# Mutating a minibinder against a DUF6624 domain-containing protein

The target, a DUF6624 domain-containing protein from Alphaproteobacteria, has this sequence: MAKAPSEELAELYRRTVEDQFARSHFSAVAEKSSWAADLPEPALAYAYYIIGSDVCSADAANMLWLKARLREHGWYTISKYGSSADLAAWILVQHADRDPAFQAEVLEMLEPLLIEKETQQKNYAYLYDRVAVNGNRPQRYGTQGRCISSKWEPREVEAPEELDARRAAVELEPEADYAARFTCPPA

The starting design is a minibinder of 67 residues: MSSMRDWLKEVLQKQFGIPDEEVDKVFEELGAEDSPEGVIEVFEYFALKNGYKSEKVLKLLFSDNEF

Backbone model:
Amino acid sequence: MAKAPSEELAELYRRTVEDQFARSHFSAVAEKSSWAADLPEPALAYAYYIIGSDVCSADAANMLWLKARLREHGWYTISKYGSSADLAAWILVQHADRDPAFQAEVLEMLEPLLIEKETQQKNYAYLYDRVAVNGNRPQRYGTQGRCISSKWEPREVEAPEELDARRAAVELEPEADYAARFTCPPA
Amino acid sequence: MSSMRDWLKEVLQKQFGIPDEEVDKVFEELGAEDSPEGVIEVFEYFALKNGYKSEKVLKLLFSDNEF
Repeated sequence: MAKAPSEELAELYRRTVEDQFARSHFSAVAEKSSWAADLPEPALAYAYYIIGSDVCSADAANMLWLKARLREHGWYTISKYGSSADLAAWILVQHADRDPAFQAEVLEMLEPLLIEKETQQKNYAYLYDRVAVNGNRPQRYGTQGRCISSKWEPREVEAPEELDARRAAVELEPEADYAARFTCPPA
Repeated sequence: MSSMRDWLKEVLQKQFGIPDEEVDKVFEELGAEDSPEGVIEVFEYFALKNGYKSEKVLKLLFSDNEF
């Protein structure tokens, strides 16, 4: 008998909370902020290793679980499962860097759902760029980047002069405003 | 390292300006555990109190994150 939707959704949400919690800790260590701000260098290095390992483990386990769910019933469409489930599943796919082919497969699954408003345009744009970056190709929406000399910069983008127009079409704020949200370690 | 409860305090302070003491009181009143389930339960309490519908609570919890 198939797992009841409420039980499956509870598991999806548990996994998403665990994902967000682990990444919040990793961000604190990477930025030397919050509870990590005053850690001595050796403790910070150890925390970085342990928390990074936890993030990797959670990503892998969540990816395997999600693959099985999607194989069984397809995407967590908004009309059938609600907007929270669509968002939660997307977070887990976004973090499935271990299997870029799976991310690309989901990207193809989501594309026709945009017209039906069964998944969010912003999330599609993020996943598009994640797939592009993982495949060593230019981004379309400038959502993926890295800290260079204490400043967050997007990785290579297609046709940079048209970037903000492409972002606006999927309801993303201008790239400069997005980049300003990031805090990078001092140089 | 902070607990899930401590993490949720940071989230609630950022989103709704809720003081840590008030969050702790609700954890105790609900009997919520320091777990994903407890986090969701307490977050839901504050989201509903701030006028959000039940169906949007988790979307709100997950929307303010780095990707």

The site is mostly helical. One stretch of the target presents Y13, R14, T16, V17, E18, Q20, F21, S24 and H25, with S34 and W35 in a nearby loop. Another contributes S83, S84, L87, A88, W90 and I91. The surface thus mixes nonpolar patches with hydrogen-bonding groups and charges.

In the starting design, the binder's N-terminus and helix 1 lie against target F21, H25 and their neighbours. Binder helix 3 covers target R14 and V17, while helix 4 places F62 between the two stretches.

All structures and binding effects here are predictions from modelled interfaces, not measurements. Each candidate is made from the best design so far, the incumbent, and compared with it. Mutations always refer to the binder.

## W7M, I40L, L58Q and F67L

This candidate comes out far behind the starting design in the prediction. The model cannot place it with confidence, so only the old contacts can be examined.

Binder W7, in helix 1, packs against target Q20, F21 and S24 and hydrogen-bonds to S24. Methionine has neither its broad ring nor its donor NH. I40 in helix 3 covers target Y13 and V17, and leucine branches differently. L58 in helix 4 also rests on Y13, where glutamine would be more polar. The terminal F67 only grazes the target. Weakened hydrophobic packing is a plausible cause, but no single mutation can be blamed.

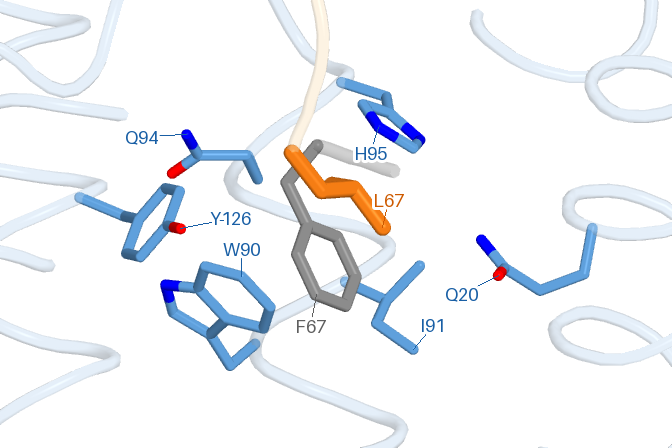
F67L, with the old side chain in gray, the new one in orange, and target residues including W90, I91 and H95 in blue. Here and below, any dashes link polar atoms that lie close in one sampled model; only those that persist from model to model count as bonds in the text.

## S2T, E10D, F62L and F67L

By the model, these four mutations make the design much less likely to bind. The binder settles into a different pose.

Originally, binder S2 hydrogen-bonds to target H25, E10 hydrogen-bonds to target S34, and F62 nestles among target Y13, T16, V17, L87, A88 and I91. Now T2 contacts target P5 and Y13, D10 lies against target A4 and P5, and L62 meets only target E18. L67 has no lasting partner. Leucine may be too small to replace the aromatic ring at 62, although the other mutations could also drive the shift.

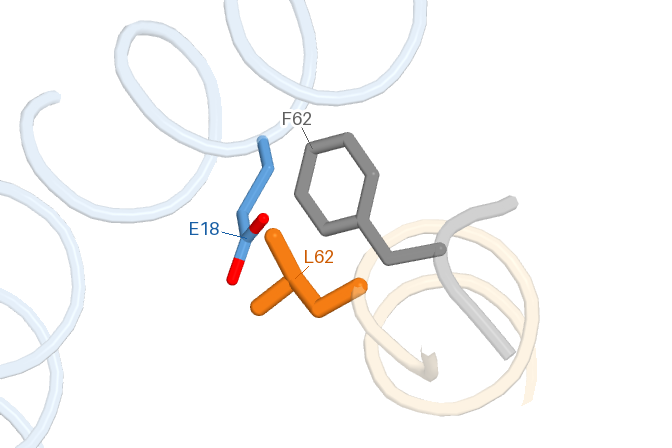
F62L beside target E18, with the old binder superimposed on the new pose.

## P36A

Alanine at position 36 is predicted to diminish binding. Binder P36, in helix 3, packs against target R14, V17 and E18. A36 keeps R14 and V17 but loses E18, while binder W7 picks up target V17.

Proline supplies both a nonpolar ring and a constrained backbone. In this setting, giving those up may cost more than the extra W7 contact returns. The starting design remains the incumbent.

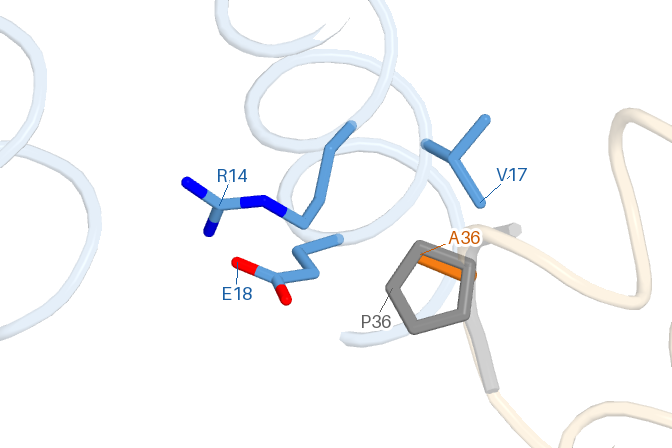
P36A with target R14, V17 and E18.

## S2A, E37H, L58D and F67I

The prediction puts this combination far behind. No reliable pose emerges.

Alanine removes the hydroxyl from binder S2, which hydrogen-bonds to target H25. Histidine cannot reproduce the salt bridge from E37, in helix 3, to target R14. Aspartate puts a charge where L58 offers a nonpolar surface to target Y13, and isoleucine replaces the loosely engaged F67. Losing an ion pair while charging a packing position could be costly, but these effects cannot be separated.

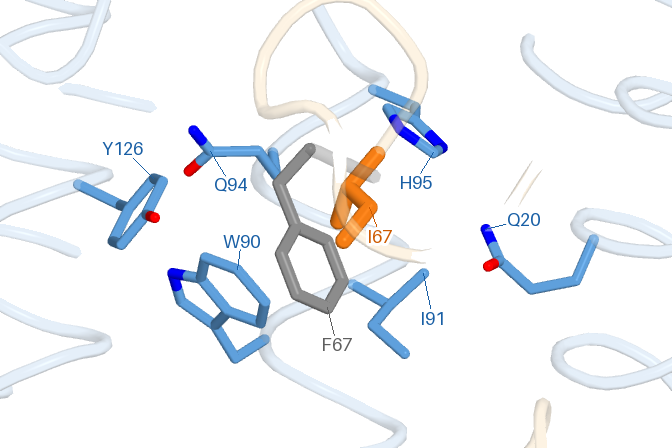
F67I near target W90, I91 and H95.

## S2I, M4F, P36A and E55D

Together, these mutations are predicted to boost binding, and the candidate becomes the incumbent.

In the N-terminal loop, I2 gives up serine's side-chain hydrogen bond to target H25, keeps the backbone one, and adds packing against target W35. In helix 1, F4 contacts target E18 and F21 as methionine did, now with an aromatic ring. A36 reaches target R14, V17 and E18, just as proline did. Loop residue E55 only brushed target S84, whereas D55 forms a backbone hydrogen bond with it. Binder W7, E37 and K59 also gain packing against target V17, R14 and L87, respectively.

A snugger overall fit may explain the gain. Since P36A falls behind on its own, being carried forward here does not show that it helps. Its partners may compensate for it or change its surroundings.

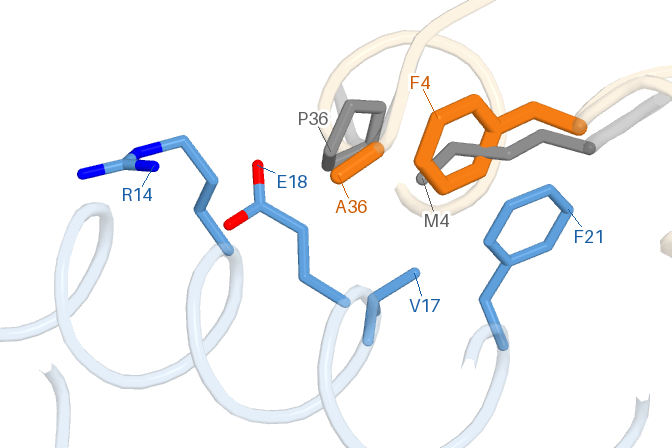
P36A and M4F with target R14, V17, E18 and F21.

## K59R

Arginine comes out about level with the incumbent in the prediction. Binder K59, in helix 4, makes a backbone hydrogen bond with target S84 and packs against S84 and L87. R59 does the same. Both side chains are long and positively charged, so they seem interchangeable here. The mutation is not kept.

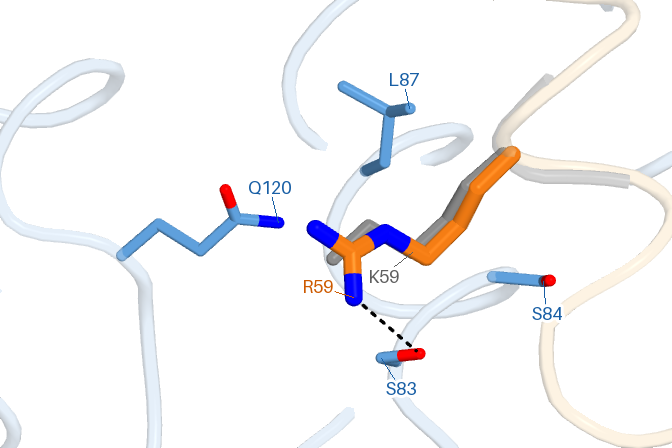
K59R with target S83, S84, L87 and Q120.

## K59E

With glutamate at the same position, the design is more likely to bind, by the model. E59 retains the backbone hydrogen bond with target S84, gives up lysine's packing against S84 and L87, and gains a hydrogen bond to target S83.

A carboxylate is a good acceptor for a serine hydroxyl. Neither lysine nor arginine makes this bond, which suggests that it outweighs the lost packing, though the charge reversal may also contribute. K59E joins the incumbent.

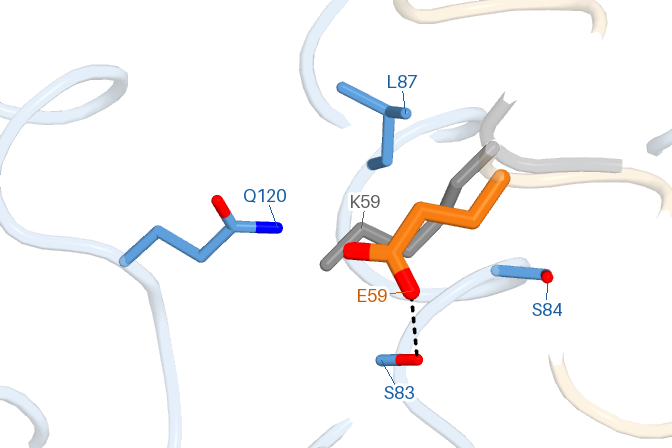
K59E with target S83, S84, L87 and Q120.

## E28D

Predicted binding is essentially unchanged by E28D. Position 28 lies in binder helix 2, and neither residue has a stable contact with the target. Shortening the side chain while preserving its charge appears to matter little this far from the interface. The incumbent keeps E28.

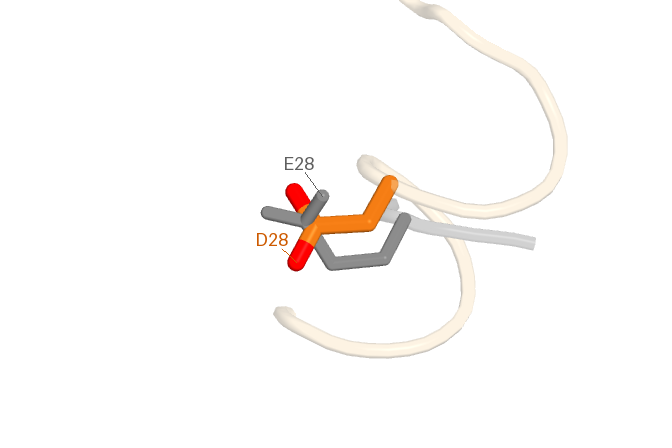
E28D, with no target residue close enough to be drawn.

## F4Q, E10N, I40V and N65Y

This set is predicted to diminish binding sharply. Binder Q4 keeps target F21 but loses E18. N10 loses glutamate's hydrogen bond to target S34, and the smaller V40 holds target Y13 but no longer reaches V17. Binder I2 also lets go of target W35, and W7 loses its packing against target V17 and S24.

The C-terminal loop gains contacts. N65 has only a faint contact with target Q20 in the incumbent, whereas Y65 packs against target L87, W90 and I91. Binder F67 also reaches target Y126. These additions apparently cannot make up for the loosening around helices 1 and 3.

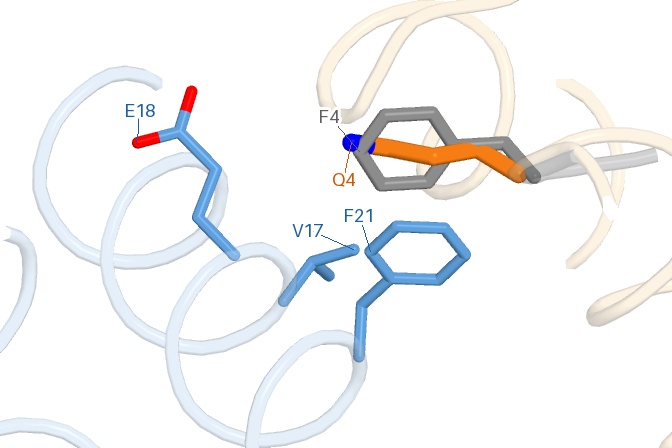
F4Q with target V17, E18 and F21.

## L61I

Isoleucine at 61 comes out behind in the prediction. Binder L61, in helix 4, only skims target V17, and I61 has no persistent target contact. Next door, binder F62 loses target Y13 and gains Q20.

Isoleucine branches closer to the backbone than leucine, which may disturb the helix or nudge the neighbouring ring. A residue can therefore matter even when it makes little contact itself. L61 stays.

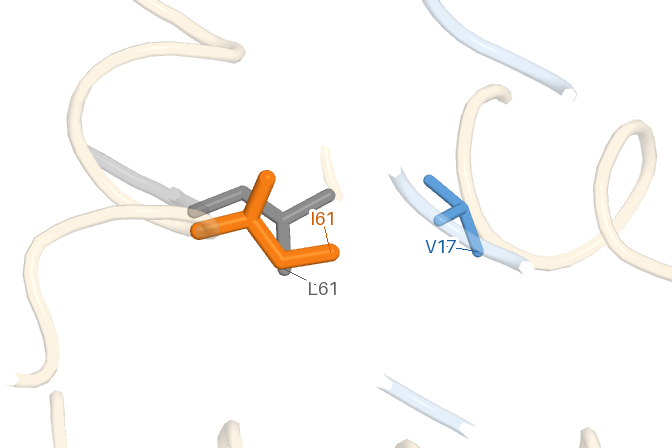
L61I with target V17.

## E10D, L58F, E59V and F62M

The model rates this candidate much less likely to bind. Binder D10, shorter than glutamate, loses target S34. F58 extends leucine's contact with target Y13 to T16, S84, L87 and A88, and adds a backbone hydrogen bond with S84. V59 keeps its own backbone bond with S84 and packs against S83, S84 and L87, but loses the hydrogen bond to S83.

M62 retains target L87 and I91 and gains Q20, while giving up Y13, T16, V17 and A88. Binder E37 also ends up near target E18, bringing like charges together. The new ring at 58 takes over some of F62's partners, but this seems insufficient to offset the lost hydrogen bonds and possible repulsion.

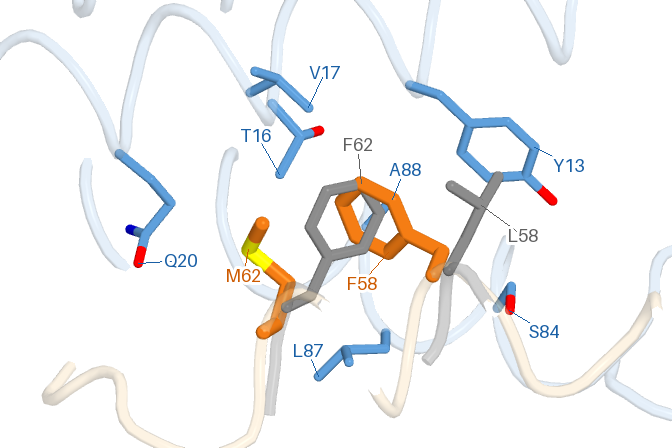
F62M and L58F with target Y13, T16, V17, Q20, S84, L87 and A88.

## A36D, D55G, E59F and E66D

These mutations leave the candidate far behind in the prediction. Its placement on the target is too uncertain to give new contacts.

Binder A36 sits against target R14, V17 and E18, so aspartate would bring a negative charge beside both a nonpolar residue and another acid. Phenylalanine at 59 cannot make glutamate's hydrogen bond to target S83. Loop residues D55 and E66 lie only lightly against the target, near S83 and S84 and near Q20 respectively, though glycine could loosen the loop at 55. Any of these might contribute.

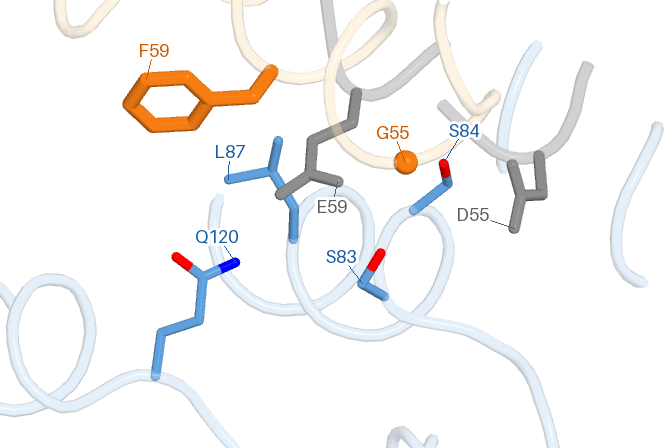
E59F and D55G with target S83, S84, L87 and Q120.

## E10Q

By the model, Q10 leaves the design about as likely to bind as before. Like E10, it hydrogen-bonds from helix 1 to target S34. The shorter aspartate and asparagine both lacked this bond, albeit alongside other mutations, so reach seems more important than charge. The incumbent retains E10.

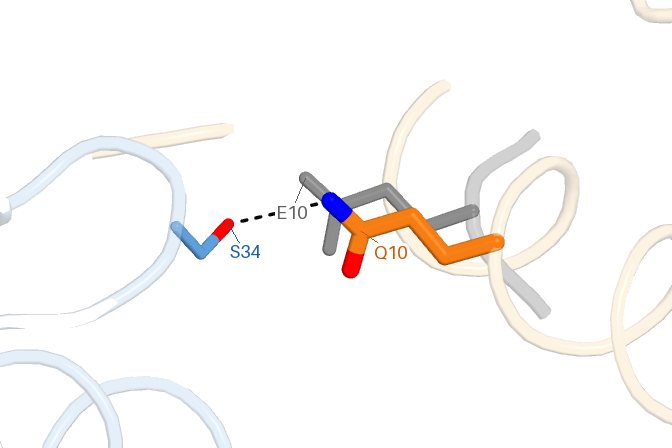
E10Q with target S34.

## S35T

Threonine at binder position 35 makes no appreciable difference to predicted binding. This loop position has no sustained target contact with either residue. Elsewhere, binder E66 gains a hydrogen bond to target S27, with no evident benefit. S35T is not carried forward.

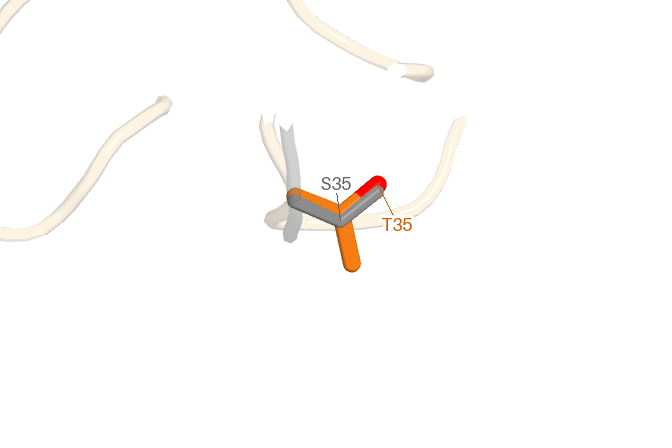
S35T, with no target residue near enough to appear.

## F27Y

F27Y roughly ties with the incumbent in the prediction. Neither ring, in binder helix 2, engages the target steadily, so the added hydroxyl has no partner there. Binder N65 gains a hydrogen bond to target Q20, but the contacts do not explain why. The incumbent stands.

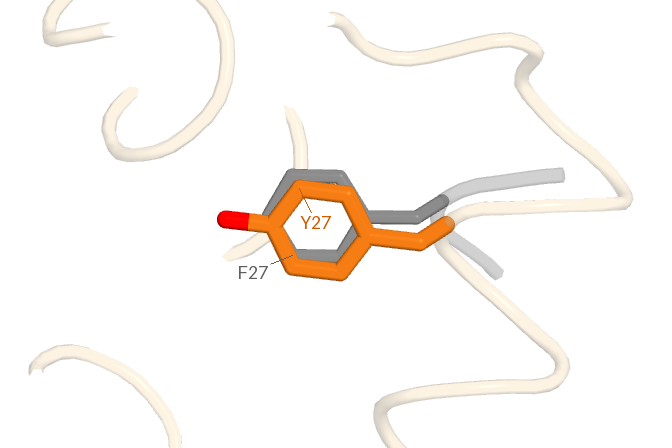
F27Y, with no target residue within drawing range.

## The resulting design and what the target favors

The best design carries S2I, M4F, P36A, E55D and K59E. It comes out ahead of the start in the prediction, and its interface is modelled with confidence.

Its sequence is: MISFRDWLKEVLQKQFGIPDEEVDKVFEELGAEDSAEGVIEVFEYFALKNGYKSDKVLELLFSDNEF

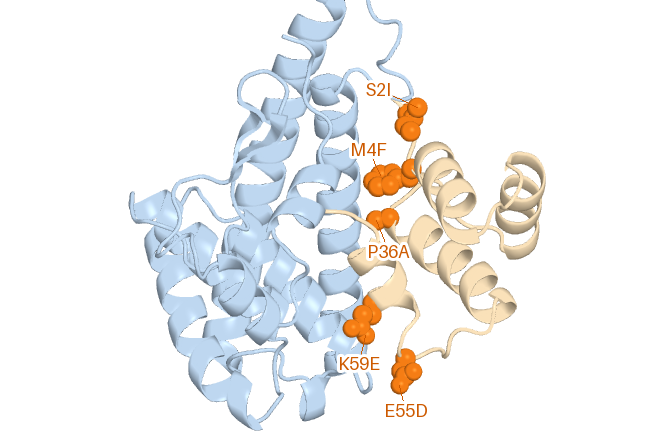
The final complex, with the target in pale blue, the binder in pale orange, and side chains that differ from the start as orange spheres.

The predictions favor a nonpolar core anchored by large aromatic residues. Binder F62 bridges target Y13, T16 and V17 to L87, A88 and I91, while W7 covers target V17, Q20, F21 and S24. Around them, binder V39, I40 and L58 cover target V17 and Y13, and F4 meets target F21. At the ends, M1 and I2 rest on target W35, and F67 on target W90 and I91. Most of these preferences are inferred from contacts and combined mutations.

Single mutations give firmer guidance. The model prefers glutamate at binder position 59, where it reaches target S83, and leucine over isoleucine at 61. Position 10 accepts glutamate or glutamine opposite target S34. Position 36 appears to suit a compact nonpolar residue, with alanine favored only in combination. The contacts also argue for keeping E37 paired with target R14.

The predictions argue against replacing the aromatic anchors, putting charges at nonpolar contacts, shortening hydrogen-bonding side chains, or adding peripheral contacts at the core's expense. Conservative changes at binder positions 27, 28 and 35 offer no predicted gain.